Side chain replacements in a nanobody against a molybdopterin synthase subunit

A helical glutamate, touched by both CDR2 and CDR3 of the starting nanobody, was the most distinctive residue of this site on the molybdopterin synthase sulfur carrier subunit from Alphaproteobacteria. All structures and binding changes here were predicted computationally, and none was confirmed by measurement.

Target sequence: MKILYFSWLKEKVGKSLEEIEKPNEVHSIKDLIEFLENSSANHQNAFKHLKSIKVAVNKEFADFETLINEKDEIAFFPPVTGG

Starting nanobody: QVQLQESGGGLVQAGGSLRLSCAASGNTISVGYMGWYRQAPGKEREFVAGIFFSYPNYADSVKGRFTISRDNAKNTVYLQMNSLKPEDTAVYYCAAKERYKREFYWGQGTQVTVSS

In silico complex, binder last:
């Protein structure tokens, strides 16, 4: 599975893209976030405030309950704001 | 409620090995993450190794020397520490988090002392 990070998420994680083999225990975006935040201090810091994070699955807006598959492309990005 | 009990600490010479164990009890079915942290005198508690289900991760300072493993049947996590150095001297704490929560449960700690 391919994971993309944008804006300050990219800066906190330290990369714009990573590819992982989806863990068997990961079924939703919520599960993926839990796995990523437990995988390094950088990821933990990046996902610290979930209200500041939006997600897309295969270029379509999604929520944290959205189910995901091994071949999906996941994007994490901040909310679109004017300021 | 999760209770954690560490064991296996002690005194070892530099270059030696030690294996820590942490048994979890109580409501362990909700536990997703278990890990090891350490605190040397006058320093902050720092991450050593963690395991989420079967997926381990390590601090850079211990990669290749320490191995974390988990026995789900015994609700126990292990830290195999090889090639020990004096700078590994610390109190080692077991930690656990429930699924989707960020609050840690902590053990009482076990002393590891590496003599040169």
């Amino acid at each position: 599975m391919k994971i993309l990070y944008f804006s300050w998420l990219k800066e906190k994680v330290g990369k714009s893209l990573e590819e992982i083999e989806k863990p068997n225990e990961v079924h939703s975006i919520k599960d993926l976030i839990e796995f990523l935040e437990n995988s390094s201090a950088n990821h933990q810091n990046a996902f610290k405030h979930l209200k500041s994070i939006k997600v897309a699955v295969n270029k379509e807006f999604a929520d944290f309950e959205t189910l995901i598959n091994e071949k999906d492309e996941i994007a994490f990005f901040p909310p679109v704001t004017g300021g | 409620q999760v209770q954690l009990q560490e064991s296996g600490g002690g005194l070892v010479q530099a270059g030696g090995s030690l294996r820590l164990s942490c048994a979890a009890s109580g409501n362990t079915i909700s536990v997703g993450y278990m890990g090891w942290y350490r605190q040397a005198p006058g320093k902050e508690r720092e991450f050593v190794a963690g395991i989420f289900f079967s997926y381990p991760n390590y601090a850079d300072s211990v990669k290749g020397r320490f191995t974390i493993s988990r026995d789900n049947a015994k609700n126990t996590v292990y830290l195999q520490m090889n090639s020990l150095k004096p700078e590994d001297t610390a109190v080692y704490y077991c930690a656990a988090k429930e699924r989707y929560k960020r609050e840690f449960y902590w053990g009482q700690g076990t002393q590891v002392t590496v003599s040169s």

Numbering runs sequentially along each chain, with no antibody scheme. That glutamate, Glu34, formed an acidic patch with the target's Asp31 and Glu37, facing CDR3. Beside it, the target's Pro23 and Phe35 offered CDR2 a nonpolar surface. Each variant was made from the best design so far, called the working design, and compared with it.

The predicted outcome of R99T was a large loss of binding. The binder's Arg99 had formed salt bridges with the target's Asp31 and Glu34, and with threonine the complex could not be placed reliably. A short, neutral side chain presumably lacked both the reach and the charge for those carboxylates.

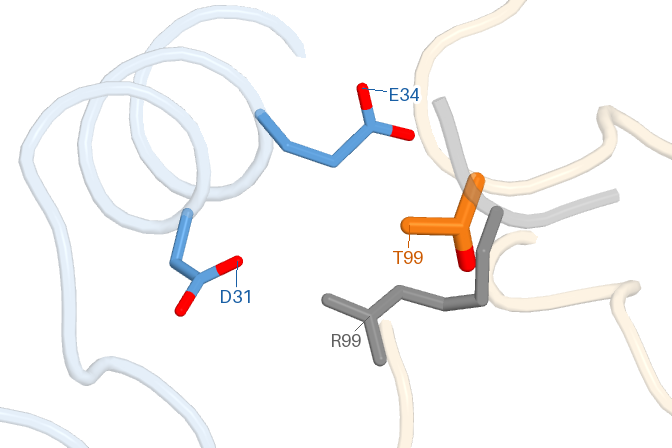
R99T beside the target's Asp31 and Glu34, with the old side chain gray, the new one orange and target residues blue. The close-ups each come from a single predicted structure, whose polar contacts are dashed; the discussion ignores those that don't recur across predictions.

With E98D and Y100R adopted together, the nanobody was predicted to bind far more loosely. Its Glu98 had only grazed the target's Glu34, whereas Tyr100 had rested against Lys30 and Glu34 and hydrogen bonded to Asp31. No dependable pose emerged, and this variant alone could not assign the blame.

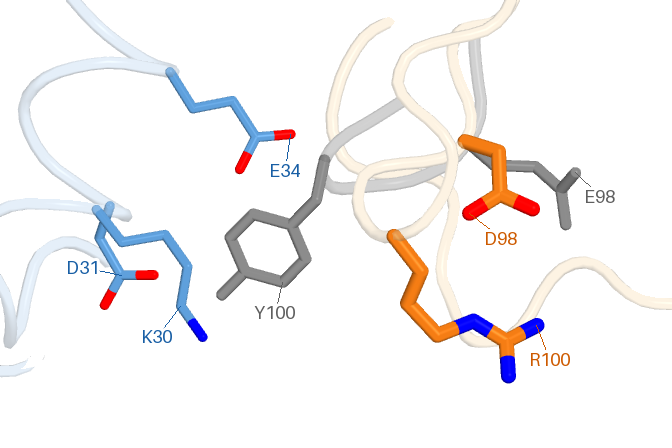
E98D and Y100R with the target's Lys30, Asp31 and Glu34.

Introducing R99G sharply lowered computed binding. Glycine removed the side chain that had paired with the target's Asp31 and Glu34, and the binding geometry again became uncertain. Extra loop flexibility may have contributed, but the missing arginine was the simplest explanation shared with threonine.

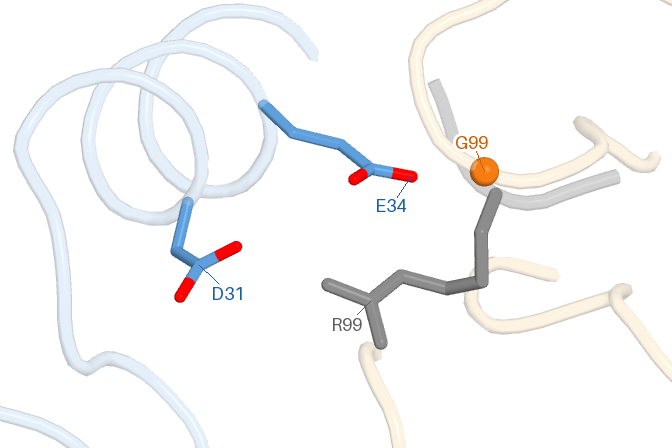
R99G with the target's Asp31 and Glu34.

Y100R alone made the nanobody inferior to the working design in predicted binding. Arg100 kept the backbone hydrogen bond to the target's Glu34 and gained salt bridges to Asp31 and Glu34, but it also sat close to Lys30, where repulsion may have outweighed those gains. The milder loss suggested that E98D had added harm in the earlier pair.

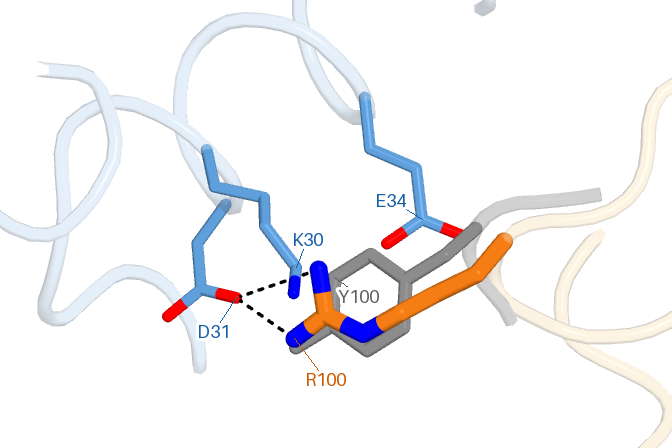
Y100R with the target's Lys30, Asp31 and Glu34.

Adding F52I in CDR2 was expected to make binding tighter. Phe52 had touched the target's Glu34, Phe35 and Asn38. Isoleucine kept the latter two, while the neighboring binder residue Phe53 gained contact with Phe35. The smaller, branched side chain seemed to let the loop settle better, and F52I entered the working design.

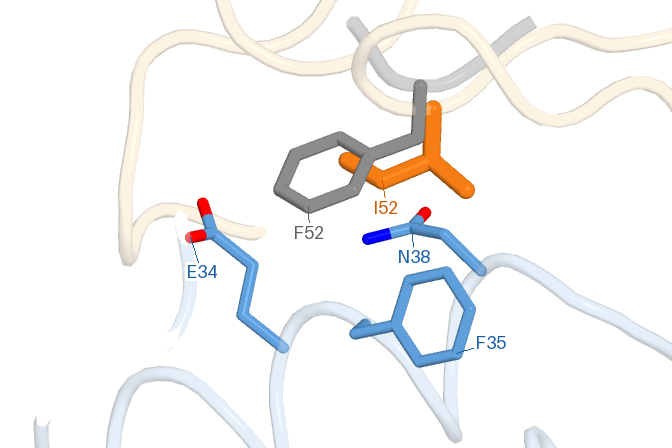
F52I with the target's Glu34, Phe35 and Asn38.

In the modelled complex, the variant with Y33W and F104A bound more favorably than the working design. Trp33 in CDR1 lay against the target's Asn38, as tyrosine had, and position 104 in CDR3 made no lasting target contact before or after. The broader indole may have covered Asn38 better, but the contacts did not show which replacement helped. Both were carried forward.

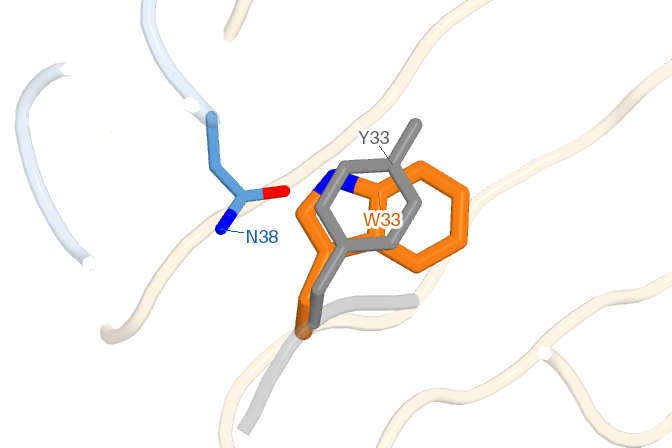
Y33W with the target's Asn38.

G32A brought no real change in predicted binding. The CDR1 glycine had made no steady target contact, and the added methyl group only brushed the target's Glu34, probably too lightly to matter. Gly32 stayed.

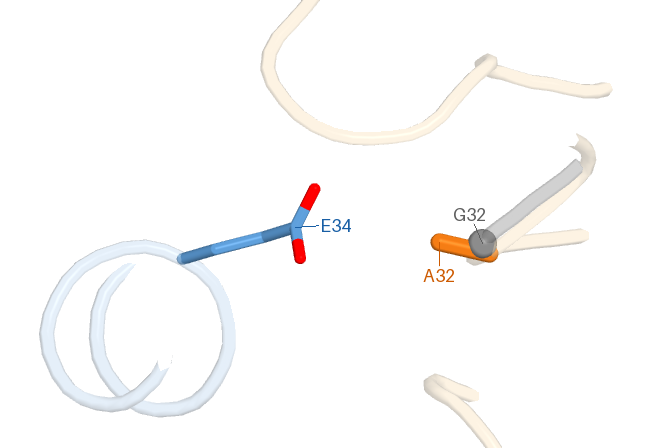
G32A with the target's Glu34.

Once W33Y and I52F were made together, the nanobody was computed to bind much more loosely. Tyr33 still met the target's Asn38, but Phe52 traded Asn38 for Glu34. The binder's Phe53 lost Phe35 and its Tyr100 stopped packing against Asp31, although its Tyr55 gained a hydrogen bond to the backbone of the target's Asn24. Since this variant was the starting design plus F104A, that replacement seemed unable to sustain the earlier gains alone.

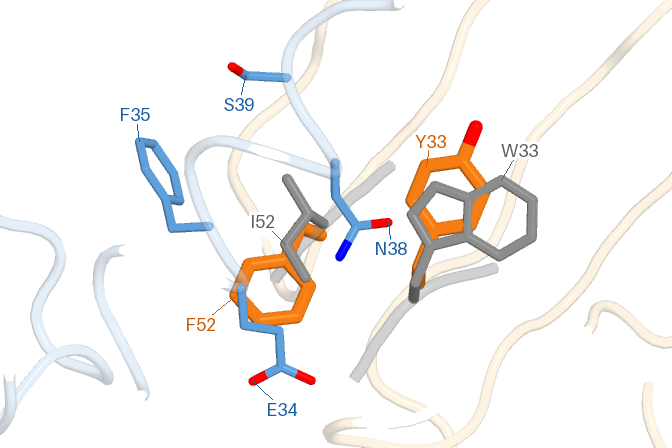
W33Y and I52F with the target's Glu34, Phe35, Asn38 and Ser39.

Introducing Y55L and N57P in CDR2 greatly lowered predicted binding. Tyr55 had covered the target's Pro23 and Phe35, where leucine found no stable contact. Asn57 had leaned on the target's Ser39, while proline only skimmed Asn38 and Ser39. The binder's Ile52 also shifted from Asn38 to Glu34, and its Phe53 picked up Val26. The lost ring, a loop constrained by proline, or both could have been responsible.

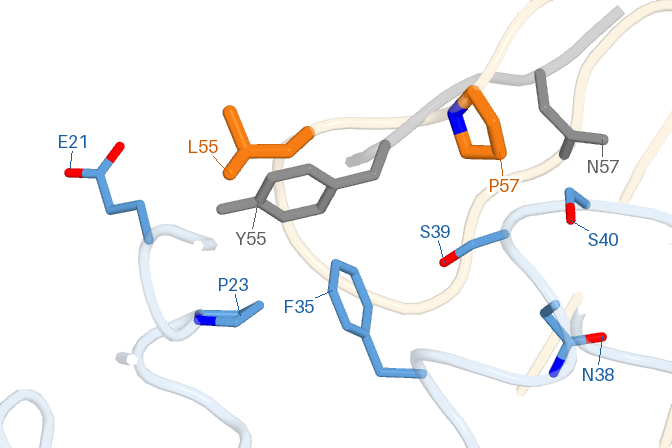
Y55L and N57P with nearby target residues, including Pro23, Phe35, Asn38 and Ser39.

Y55R with R99W left the nanobody far inferior to the working design in modelled binding, with no trustworthy pose. The pair put a charge where Tyr55 had met the target's nonpolar Pro23 and Phe35, and a neutral ring where Arg99 had met Asp31 and Glu34. Either mismatch could plausibly have done the damage.

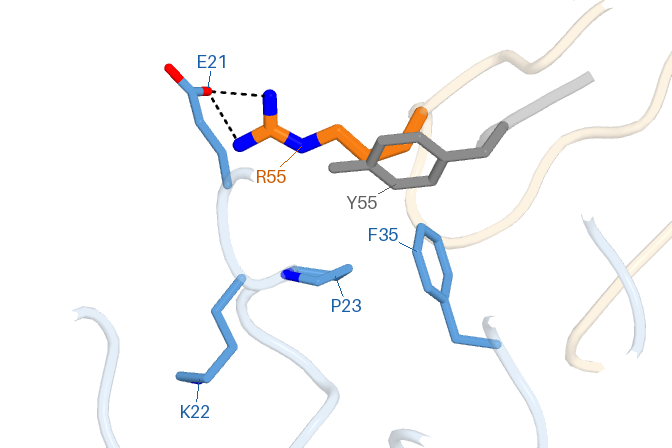
Y55R with the target's Glu21, Lys22, Pro23 and Phe35.

Adding E98L was expected to leave binding about the same. Leucine, like glutamate, made only glancing contact with the target's Glu34, so the charge at this CDR3 position apparently mattered little. The working design kept Glu98.

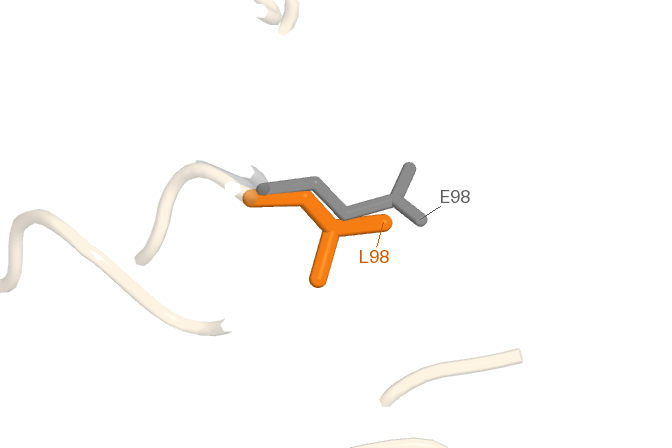
E98L, with no target residue close enough to be drawn.

In the computed complex, the Y55H variant bound about as favorably as the working design. Histidine preserved the packing against the target's Pro23 and Phe35, suggesting that a flat ring sufficed and the tyrosine hydroxyl was dispensable. Tyr55 was retained.

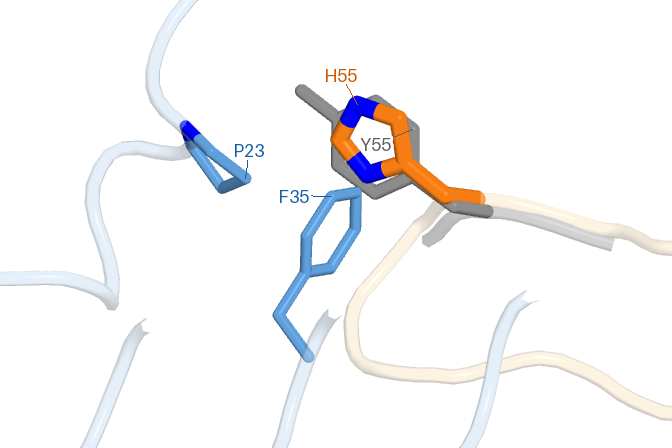
Y55H with the target's Pro23 and Phe35.

The predicted result of I52Y was a large loss of binding. Tyr52 kept contact with the target's Phe35 and hydrogen bonded to Glu34, but gave up Asn38. The binder's Tyr55 gained a hydrogen bond to the Asn24 backbone, while its Phe53 came off Phe35. The new hydrogen bonds apparently could not pay for the disturbed packing.

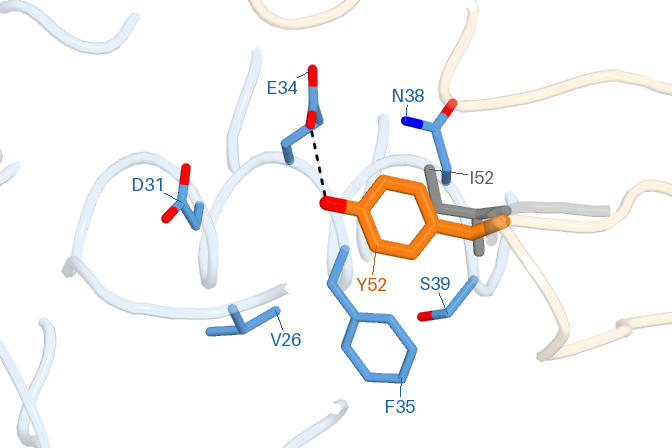
I52Y with nearby target residues, including Glu34, Phe35 and Asn38.

With I52F alone, the nanobody was predicted to bind more loosely. Phe52 added contact with the target's Glu34, but the binder's Phe53 again lost Phe35, as it had with every aromatic residue tried at 52. The loss was smaller than when W33Y accompanied it, which suggested that Trp33 made a contribution of its own.

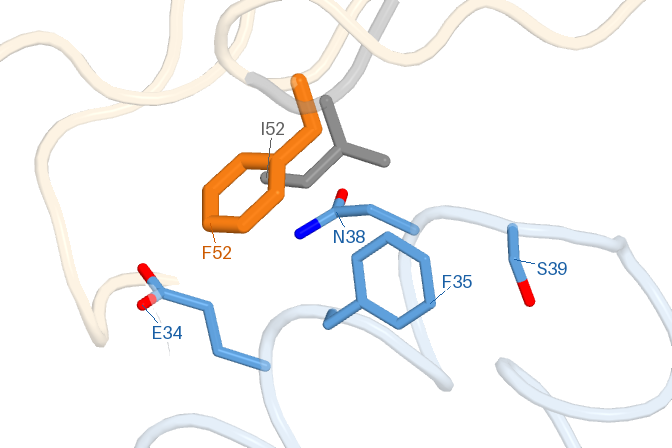
I52F with the target's Glu34, Phe35, Asn38 and Ser39.

Introducing F53L lowered computed binding steeply. Leucine still touched the target's Glu25 and Phe35, and the only packing lost was between the binder's Tyr100 and Asp31. The contacts did not explain so large a drop, though an aromatic face may have fitted Phe35 better.

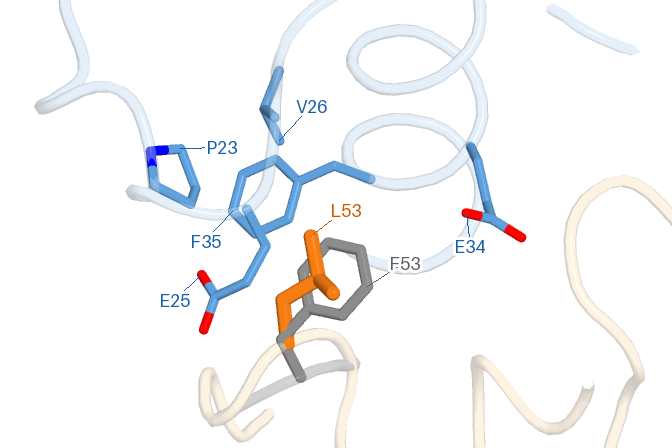
F53L with nearby target residues, including Pro23, Glu25 and Phe35.

R99L together with R102M made predicted binding far poorer than that of the working design. Arg99 had paired with the target's Asp31 and Glu34, while Arg102 had paired with Glu37 and hydrogen bonded to the backbones of Phe47 and Lys48. Neither nonpolar replacement could supply that chemistry, and no reliable pose was found. The share due to Arg102 remained unknown, since replacing Arg99 alone had already been very costly.

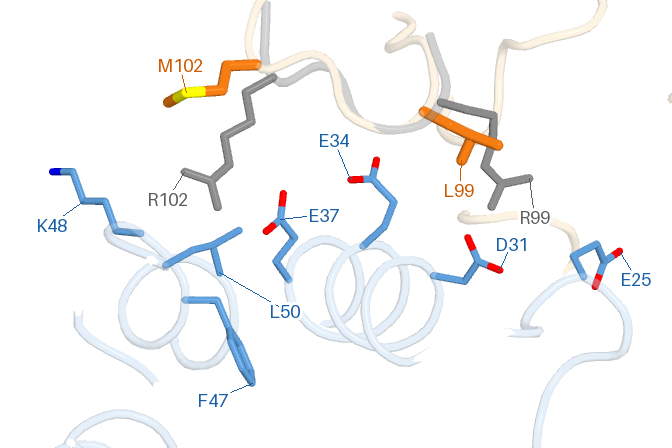
R99L and R102M with nearby target residues, including Asp31, Glu34, Glu37, Phe47 and Lys48.

Adding Y100L was expected to tighten binding. Leucine gave up tyrosine's contacts with the target's Asp31 but kept the packing against Lys30 and Glu34 and the backbone hydrogen bond to Glu34. Elsewhere in the binder, Arg99 gained a hydrogen bond to the target's Glu25 backbone, Phe53 reached Pro23, and Arg102 reached Leu50. A smaller, uncharged side chain may have let both loops seat more closely, and Y100L was kept.

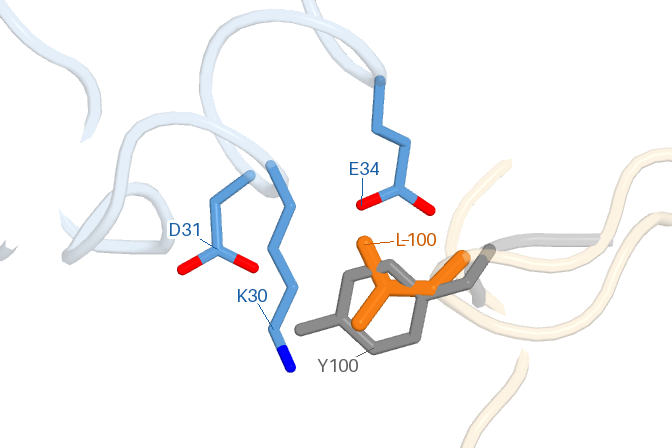
Y100L with the target's Lys30, Asp31 and Glu34.

The best design overall carried Y33W, F52I, Y100L and F104A. It was predicted to bind far better than the starting nanobody, and its interface was modelled with confidence.

Final nanobody: QVQLQESGGGLVQAGGSLRLSCAASGNTISVGWMGWYRQAPGKEREFVAGIIFSYPNYADSVKGRFTISRDNAKNTVYLQMNSLKPEDTAVYYCAAKERLKREAYWGQGTQVTVSS

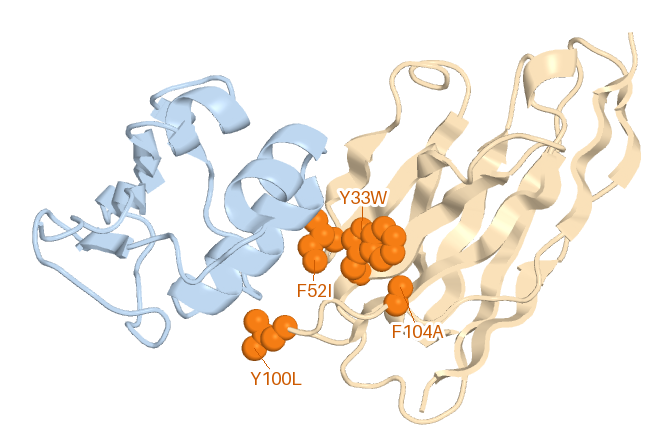
The whole final complex, with the target pale blue, the binder pale orange and the side chains that differ from the start as orange spheres.

Against this target, the predictions favored a long, positive side chain at binder position 99, facing Asp31 and Glu34, as every variant lacking that arginine fared badly. Arg102 against the target's Glu37 and Lys97 against Asn38 also belonged to the interface, though neither was tested alone. At position 100, close to the target's Lys30, they favored leucine over tyrosine and disfavored another positive charge.

Around the target's Pro23 and Phe35, the predictions favored a compact isoleucine at binder position 52, phenylalanine at 53, and a ring such as tyrosine or histidine at 55. Tryptophan at 33 probably helped over the target's Asn38, while alanine at 32 and leucine at 98 were merely tolerated. They argued against aromatic bulk at 52, leucine at 53, and leucine at 55 combined with proline at 57. Extra salt bridges or hydrogen bonds brought no predicted gain when they came with a nearby like charge or disrupted packing.